# Minibinder edits against the nitrite reductase small subunit

The target is nitrite reductase NADPH (small subunit) oxidoreductase protein.

Target sequence: MKQQVCHLSELTPFQGCGAWIGDQQAALFYLPGDEPHVYALQNWDPIGKAYVMARGIVGDVKGEPCVASPLYKQHFSLLTGQCVEKPDVALKTWRVLVEEGQVYVLLSETALA

Starting binder: MRFLERFAGRIARLKAPELLLRWVRALVEDLRDAEVISSEEEADEILEDYLEDALDLFEEREQ

All structures and outcomes here are computed predictions, not measurements.

## Trial 1: p.Pro17Ser/p.Ala26Leu

In silico, p.Pro17Ser/p.Ala26Leu should raise affinity for the target. In the binder's second helix, position 17 makes no lasting contact either way, while Leu26, like the alanine, lies against target Arg55. Leucine may cover more of the arginine's aliphatic stem, but contacts also shift elsewhere, with binder Ile46 replacing Leu31 against target Leu71. Both edits are kept.

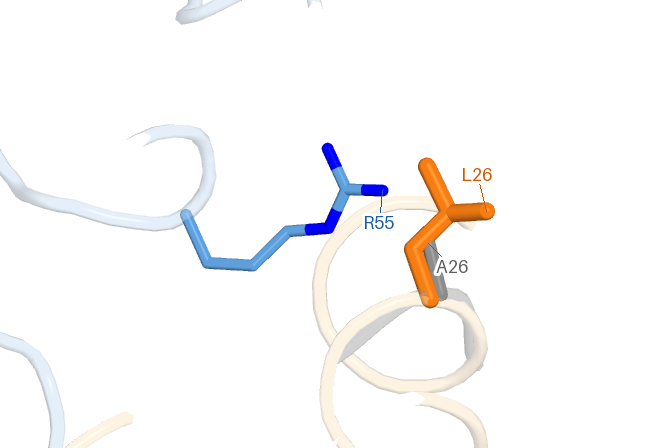
p.Ala26Leu beside target Arg55, with the old side chain gray, the new one orange and the target blue. The close-ups each come from a single predicted structure, whose polar contacts are dashed; the discussion ignores those that don't recur across predictions.

## Trial 2: p.Trp23Leu/p.Leu27Glu/p.Asp53Trp

Predicted binding, given p.Trp23Leu/p.Leu27Glu/p.Asp53Trp, drops sharply. Beforehand, binder Trp23 meets target Gln15, Leu27 meets target Arg55 and Pro70, and third-helix Asp53 forms a salt bridge with target Lys73. The variant cannot be placed reliably, so burying one charge and losing another are only possible causes. The edits are discarded.

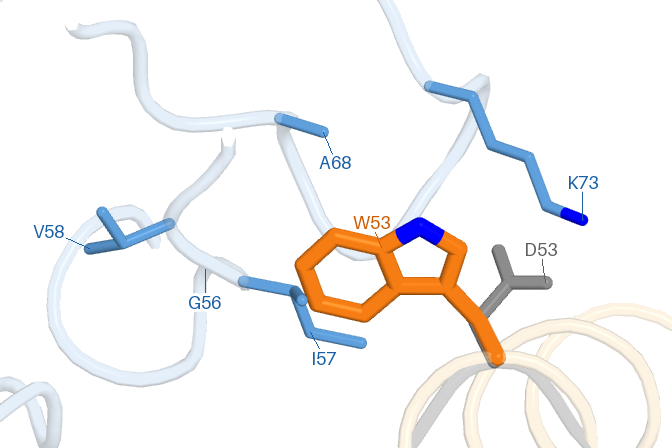
p.Asp53Trp laid onto the earlier pose, with target Gly56, Ile57, Val58, Ala68 and Lys73.

## Trial 3: p.Asp53Val/p.Arg61Ser

For p.Asp53Val/p.Arg61Ser, the computed call is far worse. The binder's placement becomes uncertain. Valine cannot pair with target Lys73, and serine is probably too short to reach target Phe14 as binder Arg61 does. Neither edit is kept.

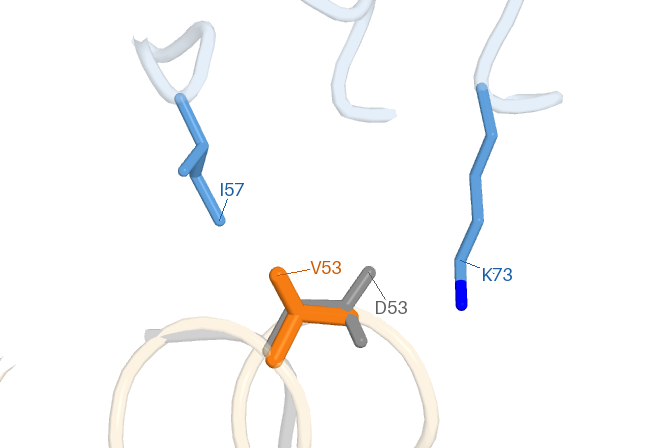
p.Asp53Val laid onto the earlier pose, with target Ile57 and Lys73.

## Trial 4: p.Ala54Phe/p.Arg61Met

In silico, p.Ala54Phe/p.Arg61Met should greatly lower affinity. Binder Ala54 only grazes target Ile57, and binder Arg61 rests on target Phe14. The variant has no dependable model, but phenylalanine may be too bulky, and methionine lacks arginine's flat, charged tip, which suits aromatic rings. Both are dropped.

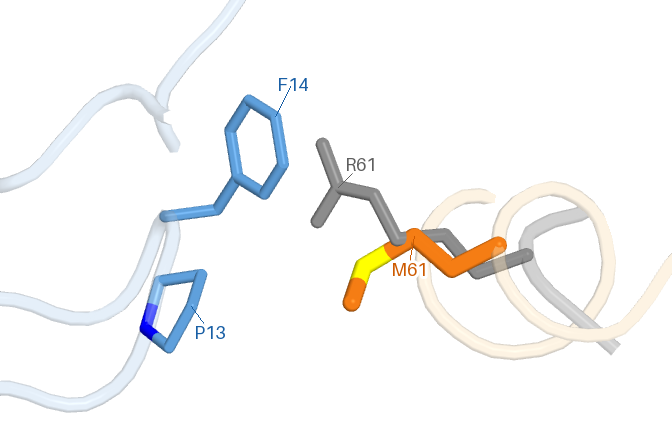
p.Arg61Met with target Pro13 and Phe14.

## Trial 5: p.Leu19Phe/p.Glu42Asp

Expected binding, given p.Leu19Phe/p.Glu42Asp, drops. Binder Leu19 brushes target Thr12 and Gln15, while binder Glu42 hydrogen-bonds to target Tyr72. The shorter aspartate may miss that bond, though the new arrangement is too uncertain to tell. The best design so far stands.

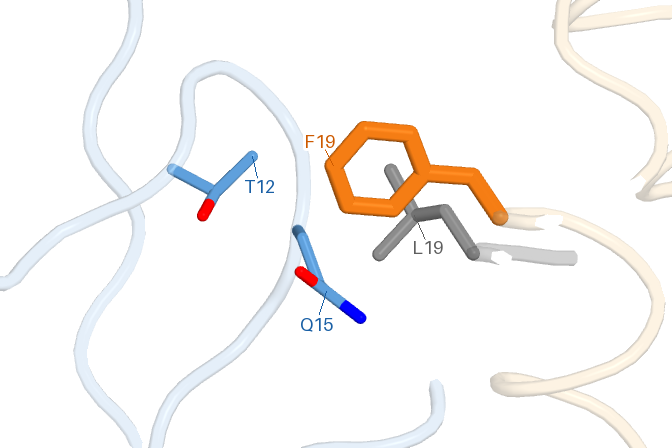
p.Leu19Phe with target Thr12 and Gln15.

## Trial 6: p.Leu26Tyr/p.Leu31Ile/p.Ile37Trp

For p.Leu26Tyr/p.Leu31Ile/p.Ile37Trp, the predicted call is far worse. Binder Leu26 covers target Arg55, while binder Leu31 and loop residue Ile37 skim target Leu71 and Tyr72, respectively. Two large rings might crowd these sites, but no trustworthy complex emerges. None is kept.

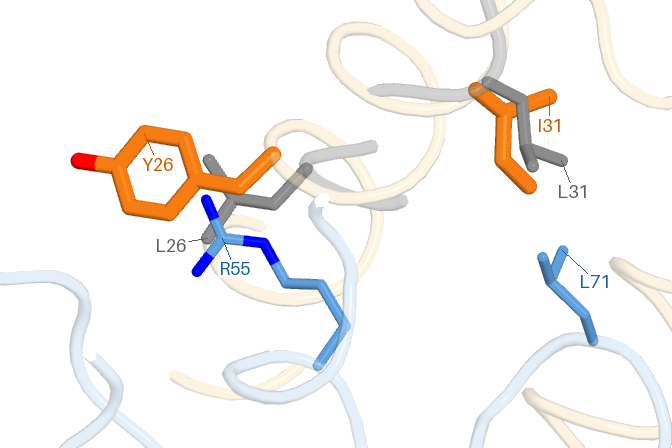
p.Leu26Tyr/p.Leu31Ile with target Arg55 and Leu71.

## Trial 7: p.Leu19Gln/p.Trp23Gln/p.Ala54Leu

In silico, p.Leu19Gln/p.Trp23Gln/p.Ala54Leu should raise affinity. Both new glutamines hydrogen-bond to target Gln15, which their predecessors only touched, and binder Leu54 makes fuller contact with target Ile57. Binder Leu27 also reaches target Val52. Matching amide with amide and hydrocarbon with hydrocarbon plausibly helps, though the contributions cannot be separated. All three carry forward.

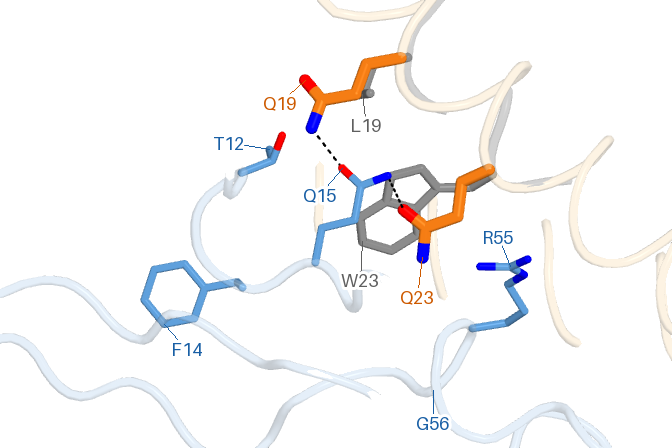
p.Leu19Gln/p.Trp23Gln with target Thr12, Phe14, Gln15, Arg55 and Gly56.

## Trial 8: p.Gln19Tyr/p.Gln23Thr/p.Leu27Asp

Modelled binding, given p.Gln19Tyr/p.Gln23Thr/p.Leu27Asp, falls steeply. The edits remove both amides bonded to target Gln15 and put an acid where leucine nestles among target Val52, Arg55 and Pro70. Either could hurt, but the new contacts cannot be established. The edits are set aside.

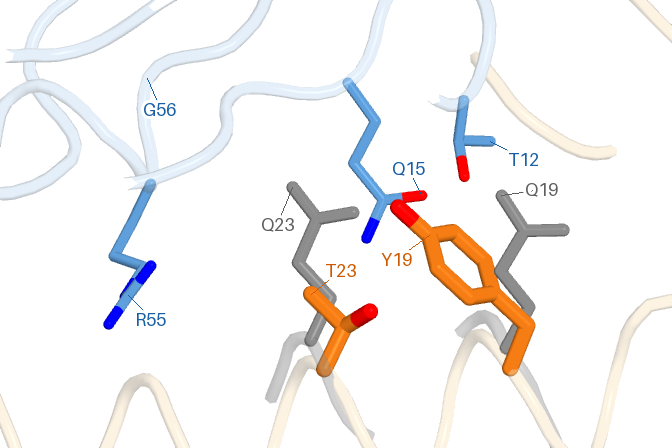
p.Gln19Tyr/p.Gln23Thr laid onto the earlier pose, with target Thr12, Gln15, Arg55 and Gly56.

## Trial 9: p.Leu26Glu/p.Leu54Met

For p.Leu26Glu/p.Leu54Met, the computed call is worse. Binder Glu26 stays against target Arg55 and adds a salt bridge, and binder Met54 still meets target Ile57. These contacts do not explain the decline. Both leucines stay.

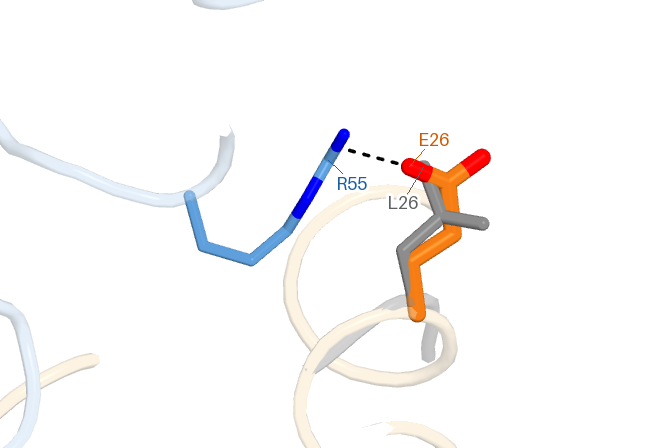
p.Leu26Glu with target Arg55.

## Trial 10: p.Ala16Lys/p.Leu57Ala

In silico, p.Ala16Lys/p.Leu57Ala should raise affinity. Binder loop position 16 has no stable target contact, and binder position 57 only grazes target Ile57, before and after. Binder Asp49 gains contact with target Lys73 as binder Asp53 leaves target Ile57, but no clear cause emerges. Both edits are kept.

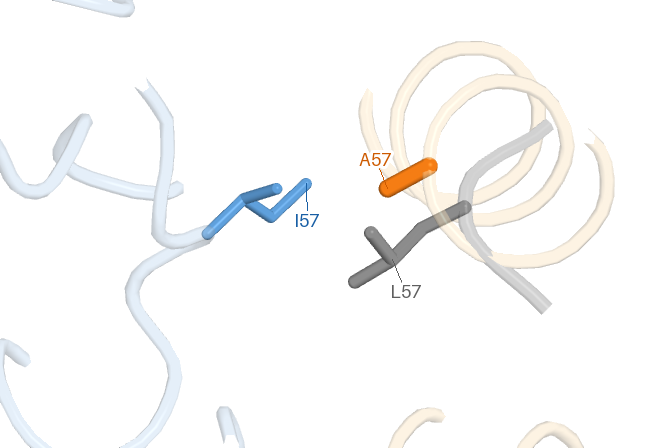
p.Leu57Ala with target Ile57.

## Trial 11: p.Ile46Lys/p.Asp49Ile/p.Arg61Ala

Predicted binding, given p.Ile46Lys/p.Asp49Ile/p.Arg61Ala, drops sharply. Binder Lys46 scarcely reaches target Leu71, where isoleucine sat closely, and binder Ala61 loses target Phe14. Binder Ile49 still meets target Lys73, but without a complementary charge. Thinner packing along the third helix probably contributes. None carries forward.

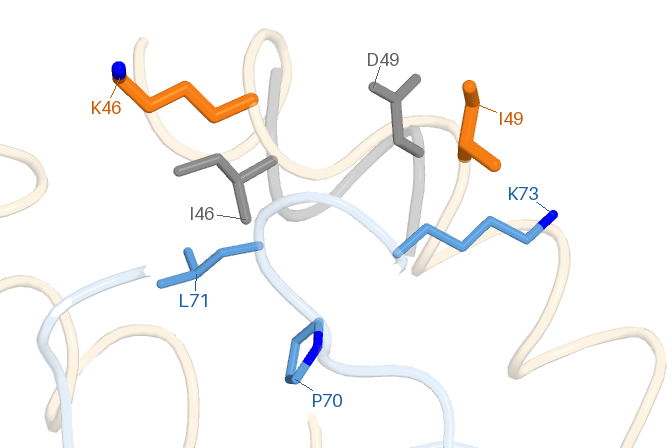
p.Ile46Lys/p.Asp49Ile with target Pro70, Leu71 and Lys73.

## Trial 12: p.Gln23Trp/p.Val36Ser

For p.Gln23Trp/p.Val36Ser, the predicted call is far worse. Binder Trp23 keeps contact with target Gln15 and hydrogen-bonds to the target backbone at Arg55. In the binder's loop, Ser36 trades valine's packing against target Lys49 for hydrogen bonds to the backbone of target Gly48 and Lys49. The new bonds may not repay the cost of displacing water. Both edits are dropped.

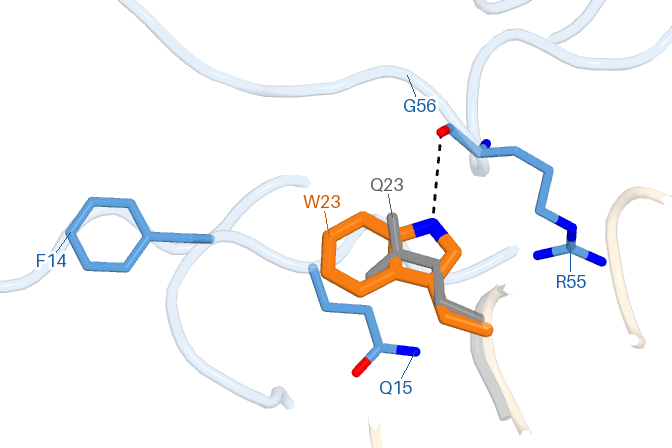
p.Gln23Trp with target Phe14, Gln15, Arg55 and Gly56.

## Trial 13: p.Arg22Tyr/p.Asp53Gln

In silico, p.Arg22Tyr/p.Asp53Gln should lower affinity. Binder Tyr22 brushes target Gln15, where arginine had no lasting contact. Binder Gln53 lies against target Ile57 and Lys73 but loses the salt bridge. That loss may matter, even though binder Asp49 now pairs with the lysine. Neither edit is kept.

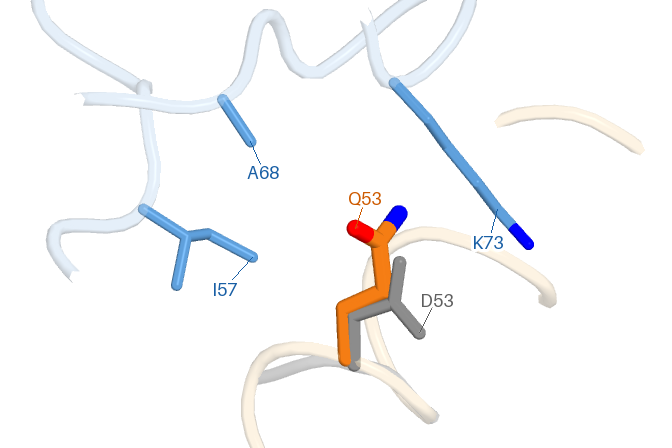
p.Asp53Gln with target Ile57, Ala68 and Lys73.

## Trial 14: p.Leu26Lys/p.Asp49Glu

Expected binding, given p.Leu26Lys/p.Asp49Glu, drops. Binder Lys26 still lies along target Arg55 but brings a like charge close, suggesting repulsion. Binder Glu49 contacts target Lys73 as aspartate does. The best design so far is unchanged.

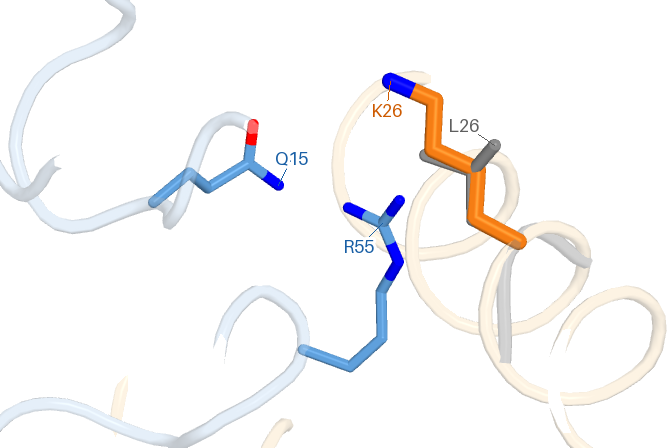
p.Leu26Lys with target Gln15 and Arg55.

## Trial 15: p.Leu26Gln/p.Asp30Gln

For p.Leu26Gln/p.Asp30Gln, the computed call is worse. Binder Gln26 keeps contact with target Arg55 and adds a hydrogen bond. One helical turn away, Gln30 gives up aspartate's salt bridge to that arginine and only skims target Tyr51 and Val52. A neutral bond seems a poor substitute for the charge pair. Both edits are discarded.

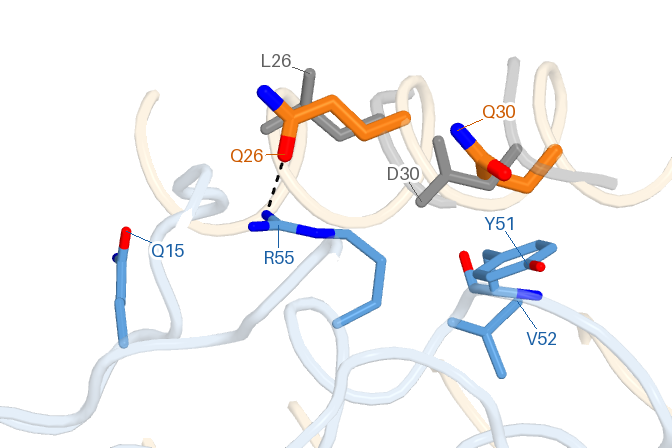
p.Leu26Gln/p.Asp30Gln with target Gln15, Tyr51, Val52 and Arg55.

## Trial 16: p.Asp30Leu/p.Asp53His/p.Leu54Asp

In silico, p.Asp30Leu/p.Asp53His/p.Leu54Asp should greatly lower affinity. The edits remove acids paired with target Arg55 and Lys73 and put a charge where leucine meets target Ile57. Each is a plausible mismatch, although the variant's position is unresolved. None is kept.

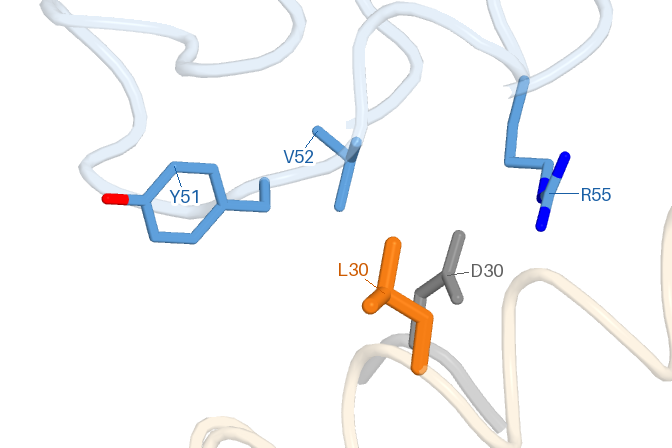
p.Asp30Leu laid onto the earlier pose, with target Tyr51, Val52 and Arg55.

## Trial 17: p.Asp30Leu/p.Ile46Leu/p.Asp49Glu

Modelled binding, given p.Asp30Leu/p.Ile46Leu/p.Asp49Glu, drops. Binder Leu30 contacts target Val52 instead of Arg55, binder Leu46 retains target Leu71, and binder Glu49 adds a salt bridge to target Lys73. The new bridge apparently cannot offset losses that include the arginine pairing and binder Val36's contact with target Lys49. The edits are dropped.

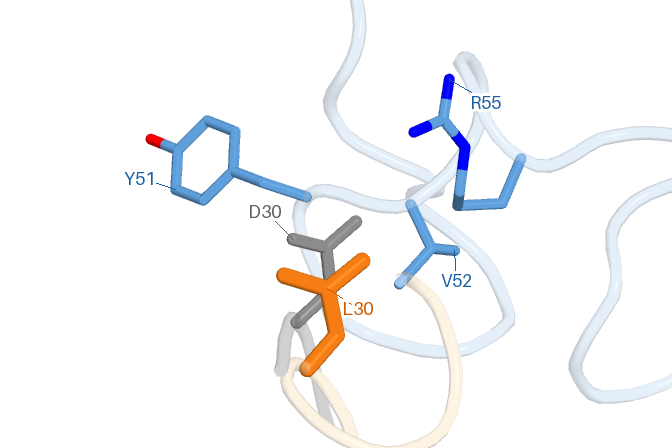
p.Asp30Leu with target Tyr51, Val52 and Arg55.

## Trial 18: p.Val28Ala/p.Leu51Val

For p.Val28Ala/p.Leu51Val, the predicted call is better. Neither binder position consistently touches the target, before or after, and binder Asp49 loses its packing against target Lys73, so the contacts offer no explanation. Smaller side chains might change how the binder's second and third helices settle together. Both edits are kept.

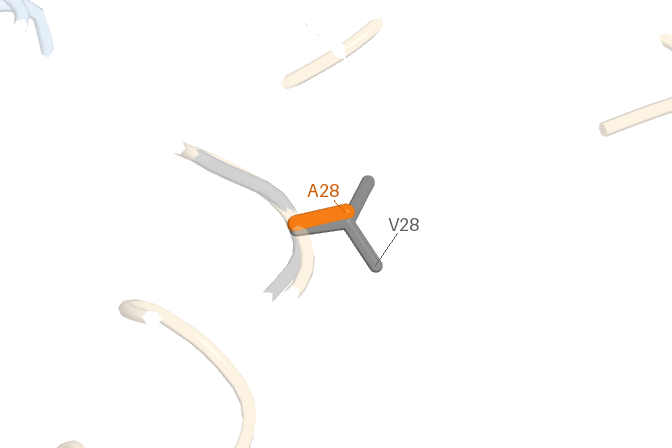
p.Val28Ala, with no target residue near enough to draw.

## Trial 19: p.Gln19Ser/p.Arg61Phe

In silico, p.Gln19Ser/p.Arg61Phe should lower affinity. Binder Ser19 keeps the hydrogen bond to target Gln15 but loses glutamine's contact with target Thr12. Binder Phe61 still rests on target Phe14. Shorter reach at 19 or lost charge at 61 could be responsible. Neither edit carries forward.

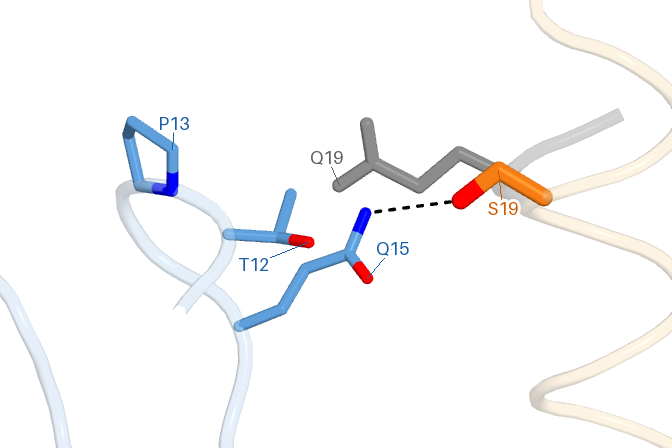
p.Gln19Ser with target Thr12, Pro13 and Gln15.

## Final design

The overall best comes from trial 18 and is predicted to bind far better than the start. It carries p.Ala16Lys/p.Pro17Ser/p.Leu19Gln/p.Trp23Gln/p.Ala26Leu/p.Val28Ala/p.Leu51Val/p.Ala54Leu/p.Leu57Ala, and its interface is modelled with confidence.

Final sequence: MRFLERFAGRIARLKKSEQLLRQVRLLAEDLRDAEVISSEEEADEILEDYVEDLLDAFEEREQ

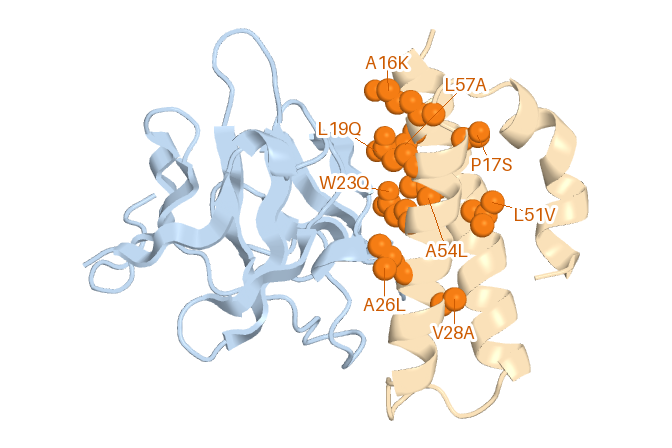
The final complex, with the target pale blue, the binder pale orange and side chains that differ from the start as orange spheres.

## What this target wants from a binder

Every trial combines edits, so preferences at single positions are inferred.

On the binder's second helix, the predictions favor surrounding target Arg55 with nonpolar Leu26 and Leu27 and acidic Asp30, with Leu27 also covering target Val52 and Pro70. They favor glutamines at binder positions 19 and 23, facing polar target Gln15. In the following loop, binder Val36 supplies nonpolar contact with target Lys49.

On the third helix, they favor aliphatic Ile46 and Leu54 against target Leu71 and Ile57, acidic Asp49 and Asp53 paired with target Lys73, and Arg61 on target Phe14. Binder Tyr50, never edited, contacts target Arg55, Ile57 and Pro70 and hydrogen-bonds to the arginine's backbone.

The predictions disfavor variants that remove binder Asp30, Asp53 or Arg61, or put charges at binder positions 26, 27, 46 or 54. An extra hydrogen bond or salt bridge does not ensure better predicted binding when it costs a well-placed nonpolar side chain.